This site on a GAF domain-containing protein from Comamonadaceae poses a mixed chemical problem: a binder must cover hydrophobic side chains on helices and strands while accommodating an arginine and the exposed backbone beside them. The binder here is a nanobody.

Target sequence: MSAPQDDPLVAQAYGLLVATADHRGDAALDENVHKVLAVLRSRMKMDVVFVSRFENGQRIFKAVDAAPRTAGHVRPGHGDPLEESWCHRIVNGRLPQYIHDAAPLVESGEAPPSGKGIGTHLSVPVVLSDGQVFGTLCAFAFHVNEDVSLQDVWRLRAVADLIAKRIEPDKA

Starting nanobody: EVQLVESGGGLVQAGESLRLSCAASGSIESIFEMGWYRQPPGKQREGVAAILYDGNTLYAESVKGRFAISKANAKNTVYLQMNSLRPEDTAVYYCKVLTEFRLYWGQGTQVTVSS

Backbone model:
Amino acid sequence: MSAPQDDPLVAQAYGLLVATADHRGDAALDENVHKVLAVLRSRMKMDVVFVSRFENGQRIFKAVDAAPRTAGHVRPGHGDPLEESWCHRIVNGRLPQYIHDAAPLVESGEAPPSGKGIGTHLSVPVVLSDGQVFGTLCAFAFHVNEDVSLQDVWRLRAVADLIAKRIEPDKA
Amino acid sequence: EVQLVESGGGLVQAGESLRLSCAASGSIESIFEMGWYRQPPGKQREGVAAILYDGNTLYAESVKGRFAISKANAKNTVYLQMNSLRPEDTAVYYCKVLTEFRLYWGQGTQVTVSS
Repeated sequence: MSAPQDDPLVAQAYGLLVATADHRGDAALDENVHKVLAVLRSRMKMDVVFVSRFENGQRIFKAVDAAPRTAGHVRPGHGDPLEESWCHRIVNGRLPQYIHDAAPLVESGEAPPSGKGIGTHLSVPVVLSDGQVFGTLCAFAFHVNEDVSLQDVWRLRAVADLIAKRIEPDKA
Repeated sequence: EVQLVESGGGLVQAGESLRLSCAASGSIESIFEMGWYRQPPGKQREGVAAILYDGNTLYAESVKGRFAISKANAKNTVYLQMNSLRPEDTAVYYCKVLTEFRLYWGQGTQVTVSS
């Protein structure tokens, strides 16, 4: 995996989240995160990309970019108990960070039934500067996406690190 | 709480090999990933290799085929075998451990590859 500046996707995220601070009002923090989610969704050919947070025993969706037909599947501000969430199962090692096809995992009960219809799924932790796990950055499609592989975990991690810097404005 | 002890760095000539070790101790039952990052002079820290909880391994393209990551579960130790070293591999190498709740870094070990 190349350095963040060598990957065009990661370089674009860097420009939106770290290098460019020019914005009108404080909506730019949410706007630029959403722009990065849209870039990820487009470049990785996924249907949904989101950032979640773990708080008070829940997984809360904080920012979501989704294809128009899929917009209601993952709703910002909604959450699930940690033990029932995909995001938490990934960070506690019960689900892989890269899933080629999630259908067998949902059928077996290894993945929660909320994942019905999901094919390819990637998820990485979002880690703050103090080392704390904030939540996850996730991307998935409602089909098996042969253009995405295990190596894309590194790419998604690089973007998650940039998002973490954005979330922490005093330390950014 | 997890404590990390790194070892195995040093000065070698191009083409030689080194083996890095990182032993984890403390509250190790929650570890689901171990790996190695490096920080070359004047550059940002970059990923080198990782073992994911399901046993899958990841490598940076620049080290693929030359470096091998492995884990001794009984010792809670991850190793990085670095073969065919090049001057551009010169960096401080950091052990990384990710738990459900926190990411931990080692203190770093210097690897210097002379031409």

Numbering is sequential along each chain, not an antibody scheme. All structures are predictions, and the outcomes are computed from them rather than measured. Each mutant is compared with the parent sequence, the best design so far.

## Mutant 1: F32A

F32A shortens a CDR1 side chain that rests on target V91, G93 and P125. Predicted affinity is essentially unchanged, and the edit is not kept. Alanine only grazes the target, but binder L52 and D54 gain contacts with target Q97 and P96, perhaps compensating.

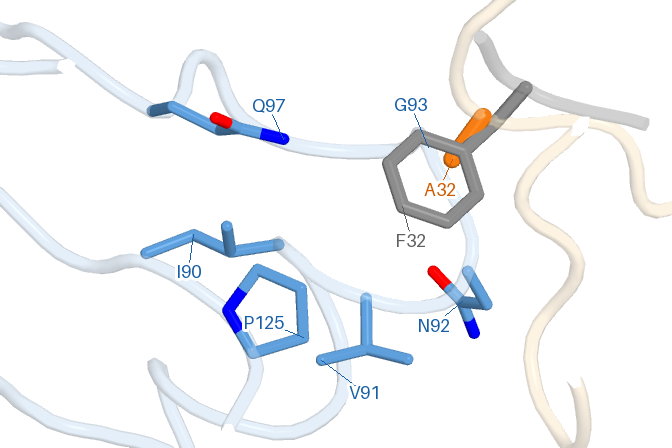
F32A beside target V91, G93 and P125, with the old side chain gray, the new one orange and target residues blue. In every panel, a dashed line is a polar contact in that particular model; the text counts only contacts that most of the models share.

## Mutant 2: E100W

In CDR3, E100W replaces a glutamate that hydrogen-bonds to target H88 and touches N92. The calculation disfavors it. No reliable pose emerges; the lost bond or the added bulk could be responsible.

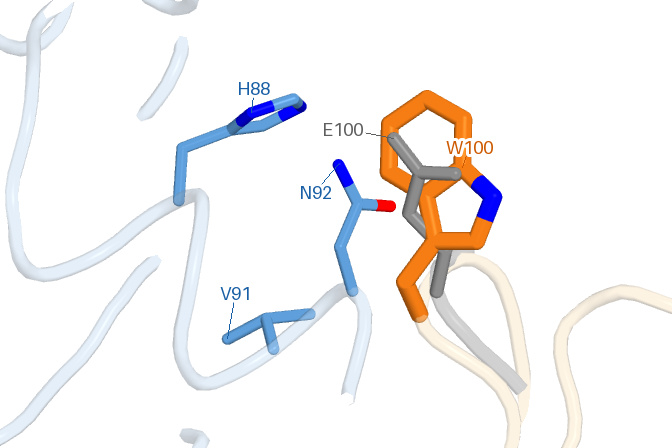
E100W with target H88, V91 and N92.

## Mutant 3: A50L/L58W/L103F

All three side chains grow. In CDR2, A50 touches target W154 and L58 covers target L150, V153 and W154; in CDR3, L103 meets target V127. Predicted affinity decreases sharply. The binder cannot be placed confidently, so crowding is only a guess.

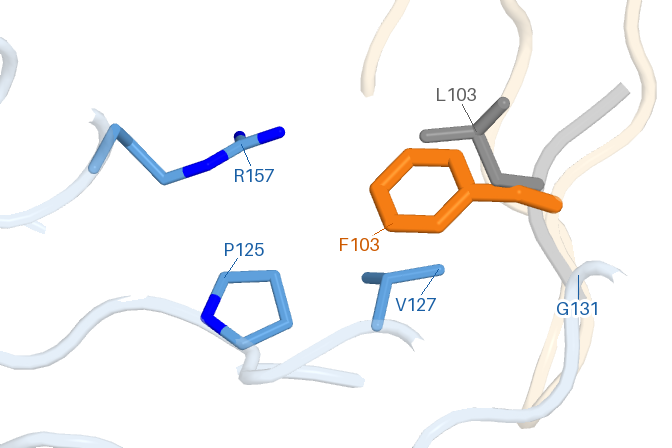
L103F near target P125, V127 and G131.

## Mutant 4: K96R

K96R swaps a CDR3 lysine lying near target R157, another positive charge. Predicted affinity increases, and this becomes the parent sequence. The like charges remain close, so the contacts do not explain the gain.

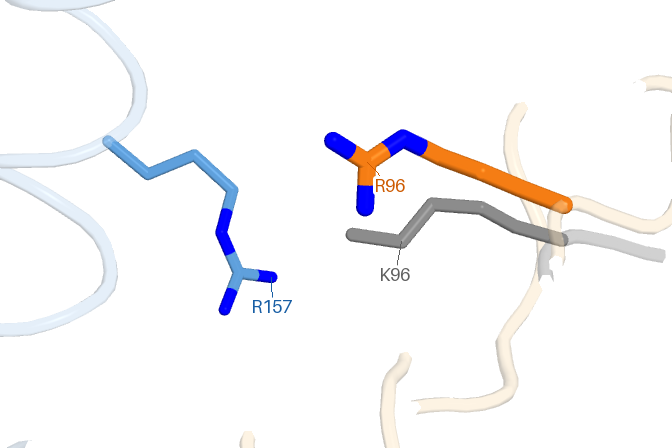
K96R beside target R157.

## Mutant 5: E100V/R102W

Binder E100 hydrogen-bonds to target H88, and binder R102 to the backbone of target D130. Making both hydrophobic is strongly disfavored by the calculation. The pose is uncertain, possibly because two polar links go at once.

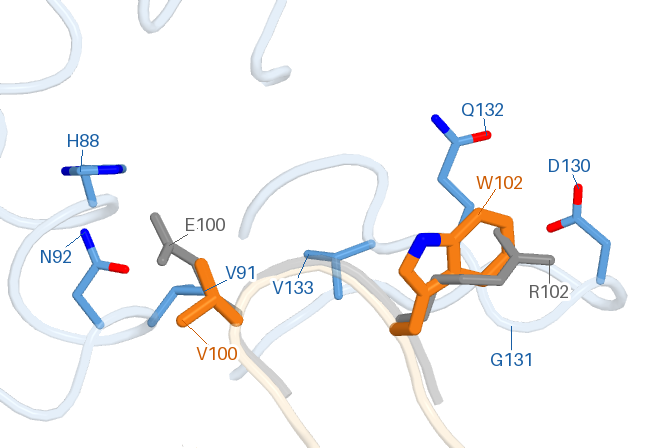
E100V/R102W with target H88, N92, D130 and G131.

## Mutant 6: F32L/L52A/L58K

Binder F32 touches target V91 and G93, binder L52 brushes target Q97, and binder L58 lies on the target's W154 helix. The triple edit brings a large decrease in predicted affinity and no dependable pose. Lysine may suit that hydrophobic patch poorly, though its effect is not isolated.

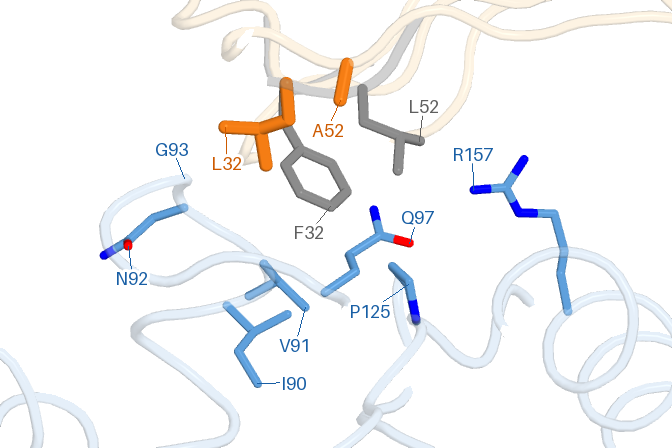
F32L/L52A, overlaid on the earlier pose, near target V91, G93 and Q97.

## Mutant 7: F32Y/L52G/L98S

These edits revisit binder F32 and L52, beside target V91 and Q97 respectively, and change binder L98, which rests on target P125. The calculation heavily disfavors the combination. Without a trustworthy pose, the loss of two leucines' packing is plausible but unproven as the cause.

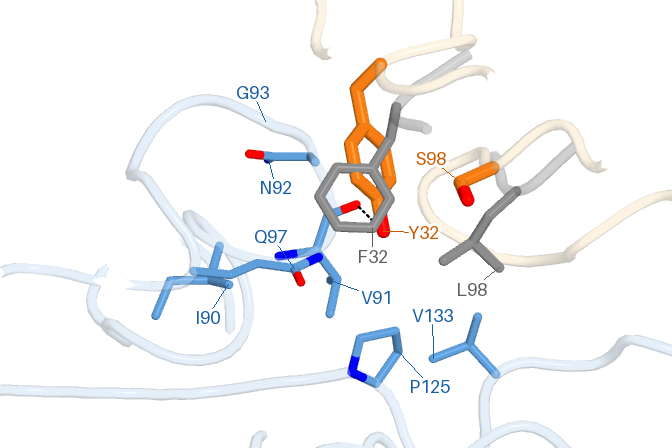
F32Y/L98S with target V91, G93 and P125.

## Mutant 8: F32A/F101M

F32A again removes the ring from target V91 and G93, while F101M changes a CDR3 residue paired through its backbone with target V133. The calculation favors this mutant, and both edits join K96R in the parent sequence.

Methionine keeps the backbone bond and adds packing against target F54, H88, V91, N92 and V133. Binder Y53 gains a bond to the backbone of target R94, while binder E100 loses its bond to H88. Since F32A alone made little difference earlier, the likely contributor is methionine, whose flexible chain may fit where a rigid ring does not.

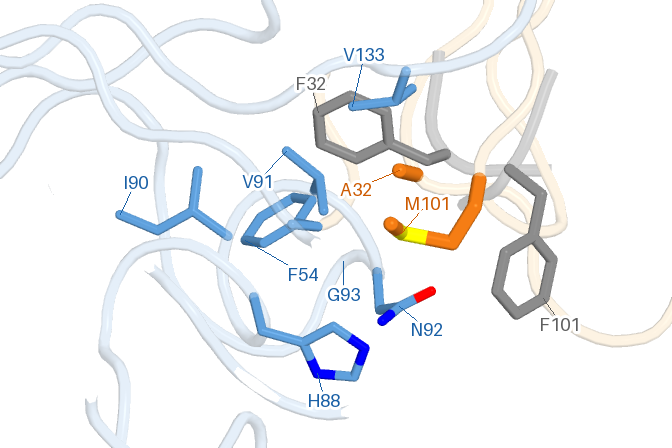
F32A/F101M among target F54, H88, V91, N92 and V133.

## Mutant 9: E33P/L52P/L58E

Binder E33 forms a salt bridge with target R157 and a hydrogen bond with Q97. Binder L52 also touches Q97, and binder L58 covers the W154 helix. Predicted affinity decreases steeply, and the pose is unresolved. Lost charge pairing, backbone strain from prolines and a carboxylate on hydrophobic surface could each contribute.

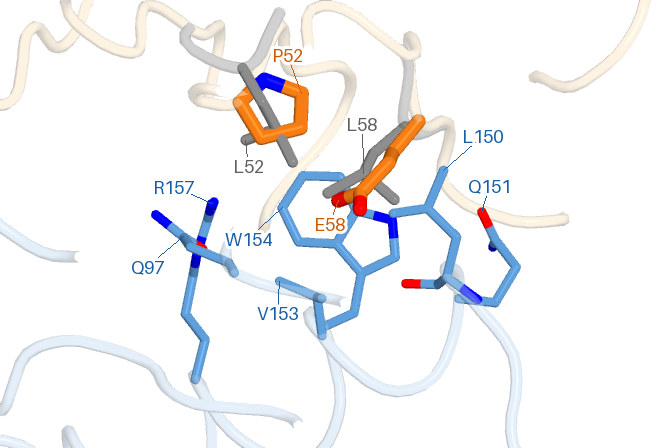
L52P/L58E, overlaid on the earlier pose, with target Q97, L150 and W154.

## Mutant 10: A32G/Y53F

Binder A32 skims target V91 to G93; binder Y53 lies along target G93 to P96, bonding to the R94 backbone. The pair of edits is disfavored by the calculation. Phenylalanine preserves the packing but not the bond, and binder Y59 loses a backbone bond to target W154. Either loss, or glycine's flexibility, may matter.

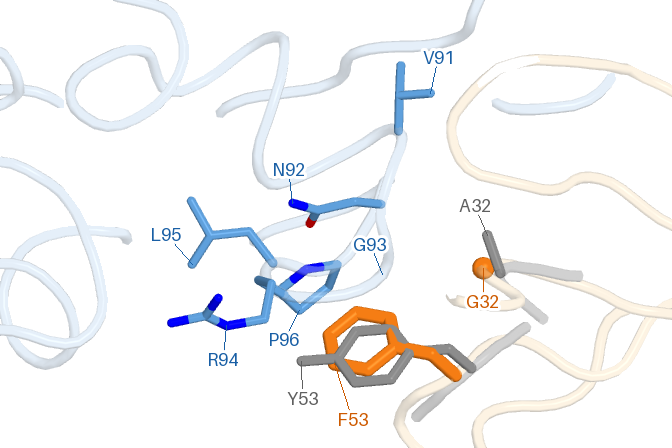
A32G/Y53F along target V91 to P96.

## Mutant 11: M101K/R102L

Binder M101 nestles against target F54, H88 and V91, and binder R102 bonds to the target's D130 backbone. With these edits, predicted affinity decreases greatly. Lysine retains only the V133 backbone bond, leucine touches target Q132 instead, and binder Y53 loses much of its loop contact. A charge probably fits the methionine's niche badly, though R102L may share the blame.

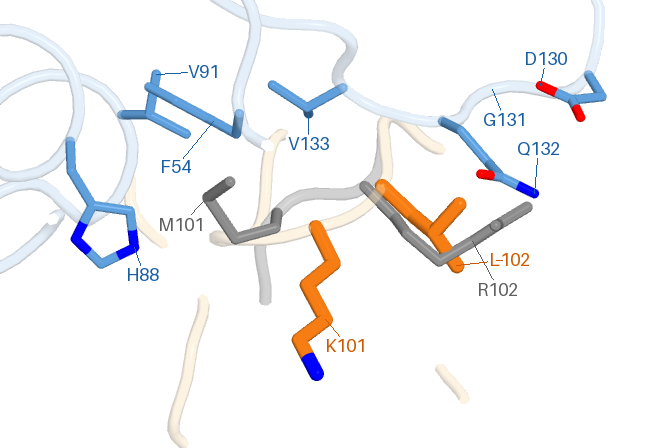
M101K/R102L with target F54, H88, D130 and Q132.

## Mutant 12: R96S

R96S removes the arginine lying against target R157. The calculation shows no clear preference, so arginine stays. Serine makes no lasting contact, while binder Y37 trades packing on target W154 for a bond to R157. Relief of repulsion may offset lost packing; arginine itself seems dispensable.

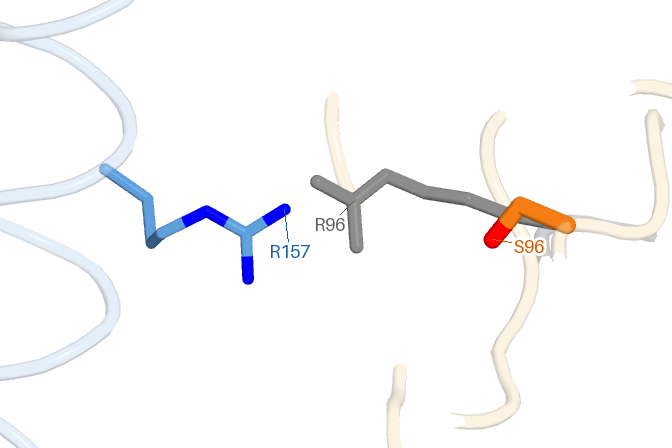
R96S beside target R157.

## Mutant 13: A32L/L58I/R96I

Binder A32 grazes target V91, while binder L58 and R96 meet the W154 helix and its R157. Predicted affinity decreases. The new leucine reaches target V91, Q97 and P125, but binder I58 misses target Q151, I96 has no steady partner, and binder E33 and Y53 lose their bonds to target Q97 and R94. Those losses may outweigh the added packing.

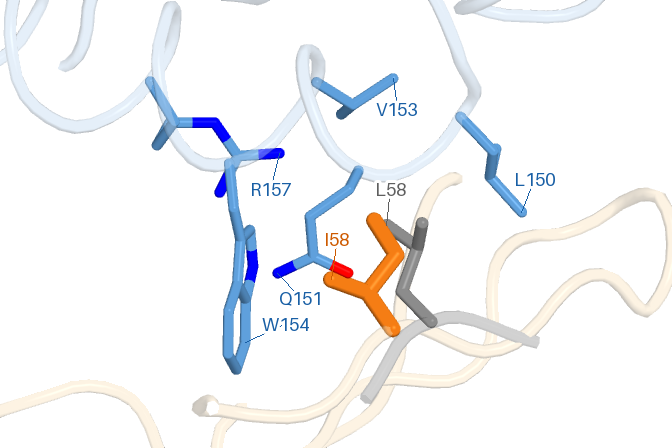
L58I against target L150, Q151, V153 and W154.

## Mutant 14: A50P/L58I/L103M

Binder A50 lightly touches target W154 and R157, binder L58 covers the same helix, and binder L103 meets target V127 and G131. The calculation disfavors this set. Positions 58 and 103 keep their partners and proline contacts W154, but binder Y37 and Y59 lose their hold on that tryptophan, a possible cause despite a new Y37 bond to R157.

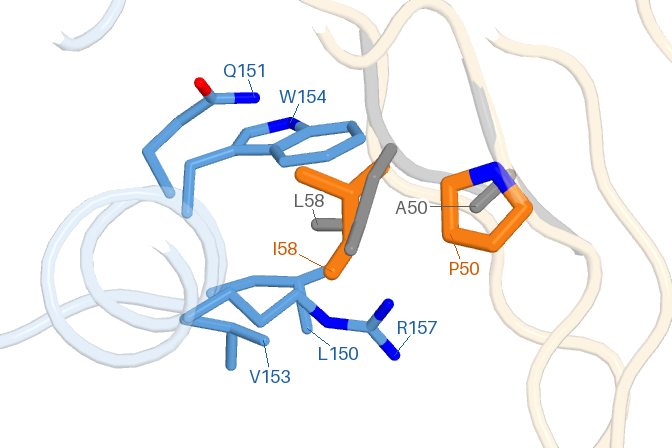
A50P/L58I near target L150, W154 and R157.

## Mutant 15: I31V

I31V trims a CDR1 residue with no persistent target contact. Predicted affinity decreases. Valine makes none either, so the contacts offer no explanation.

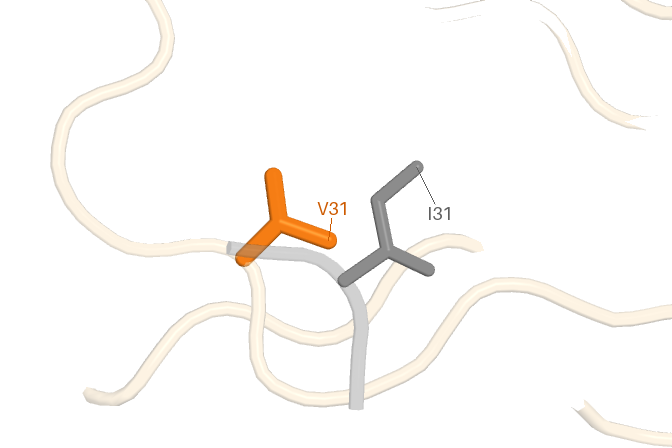
I31V, with no target residue close enough to draw.

## Mutant 16: A32L/L58Y

Both edits add bulk, one where binder A32 skims target V91 to G93, the other where binder L58 covers the W154 helix. The mutant is strongly disfavored by the calculation and has no convincing pose. As with L58W, an aromatic ring may be too large, but neither is tested alone.

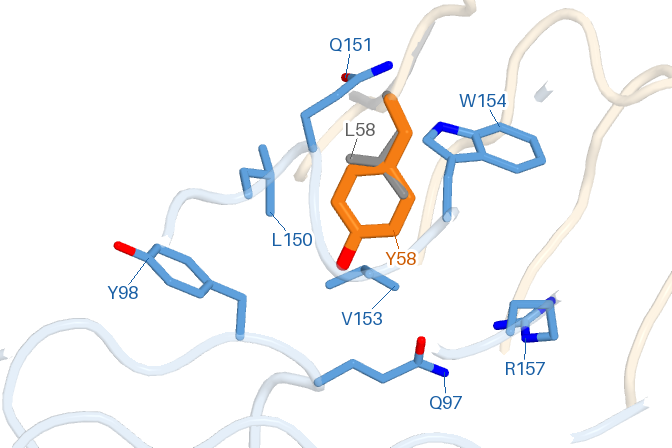
L58Y with target L150, V153 and W154.

## Mutant 17: E29S/Y53S/Y59I

Binder E29 has no steady contact, binder Y53 spans target G93 to P96, and binder Y59 bonds through its backbone to target Q151 and W154. Predicted affinity increases, and all three edits are kept. S53 touches G93 and bonds to the backbone of target L95, I59 only brushes its former partners, and S29 stays free. Binder Y37 gains a bond to target R157. The new bonds may help, but no single edit can be credited.

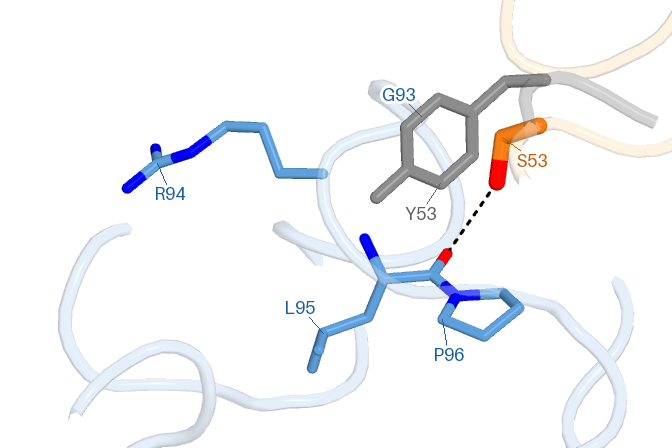
Y53S beside target G93, R94, L95 and P96.

## What the target wants

The best design overall is E29S/F32A/Y53S/Y59I/K96R/F101M, with a confidently modelled interface and a large increase in predicted affinity over the start.

Final sequence: EVQLVESGGGLVQAGESLRLSCAASGSISSIAEMGWYRQPPGKQREGVAAILSDGNTLIAESVKGRFAISKANAKNTVYLQMNSLRPEDTAVYYCRVLTEMRLYWGQGTQVTVSS

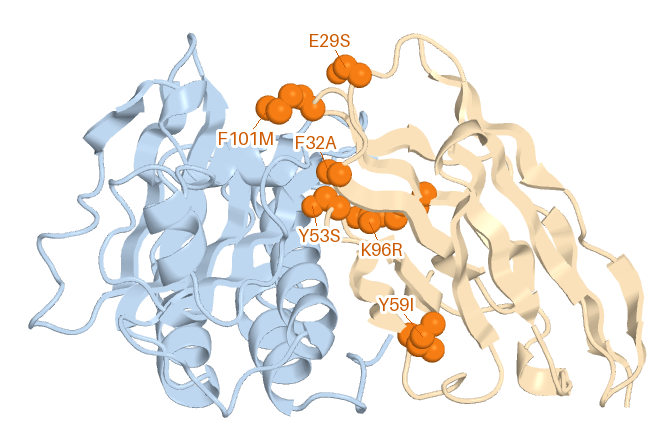
The final complex, with the target pale blue, the binder pale orange and side chains that differ from the start as orange spheres.

The predictions favor a CDR3 whose backbone at 101 and 103 pairs with target V133 and G131. Methionine at 101 fills the niche by target F54, H88 and V91, and leucines at 98 and 103 cover target P125 and V127. In CDR2, leucine at 58 suits the W154 helix; every replacement is disfavored, although always alongside other edits.

Around this packing, the favored design places polar partners: E33 and Y37 for target R157, R102 for the target's D130 backbone, and a hydroxyl at 53 for the backbone around target L95. Alanine suffices at 32, arginine or serine serves at 96, and isoleucine is preferred to valine at 31. The predictions argue against tryptophan at 100 and, less directly, against aromatic or charged residues at 58, lysine at 101, and stripping several polar contacts at once.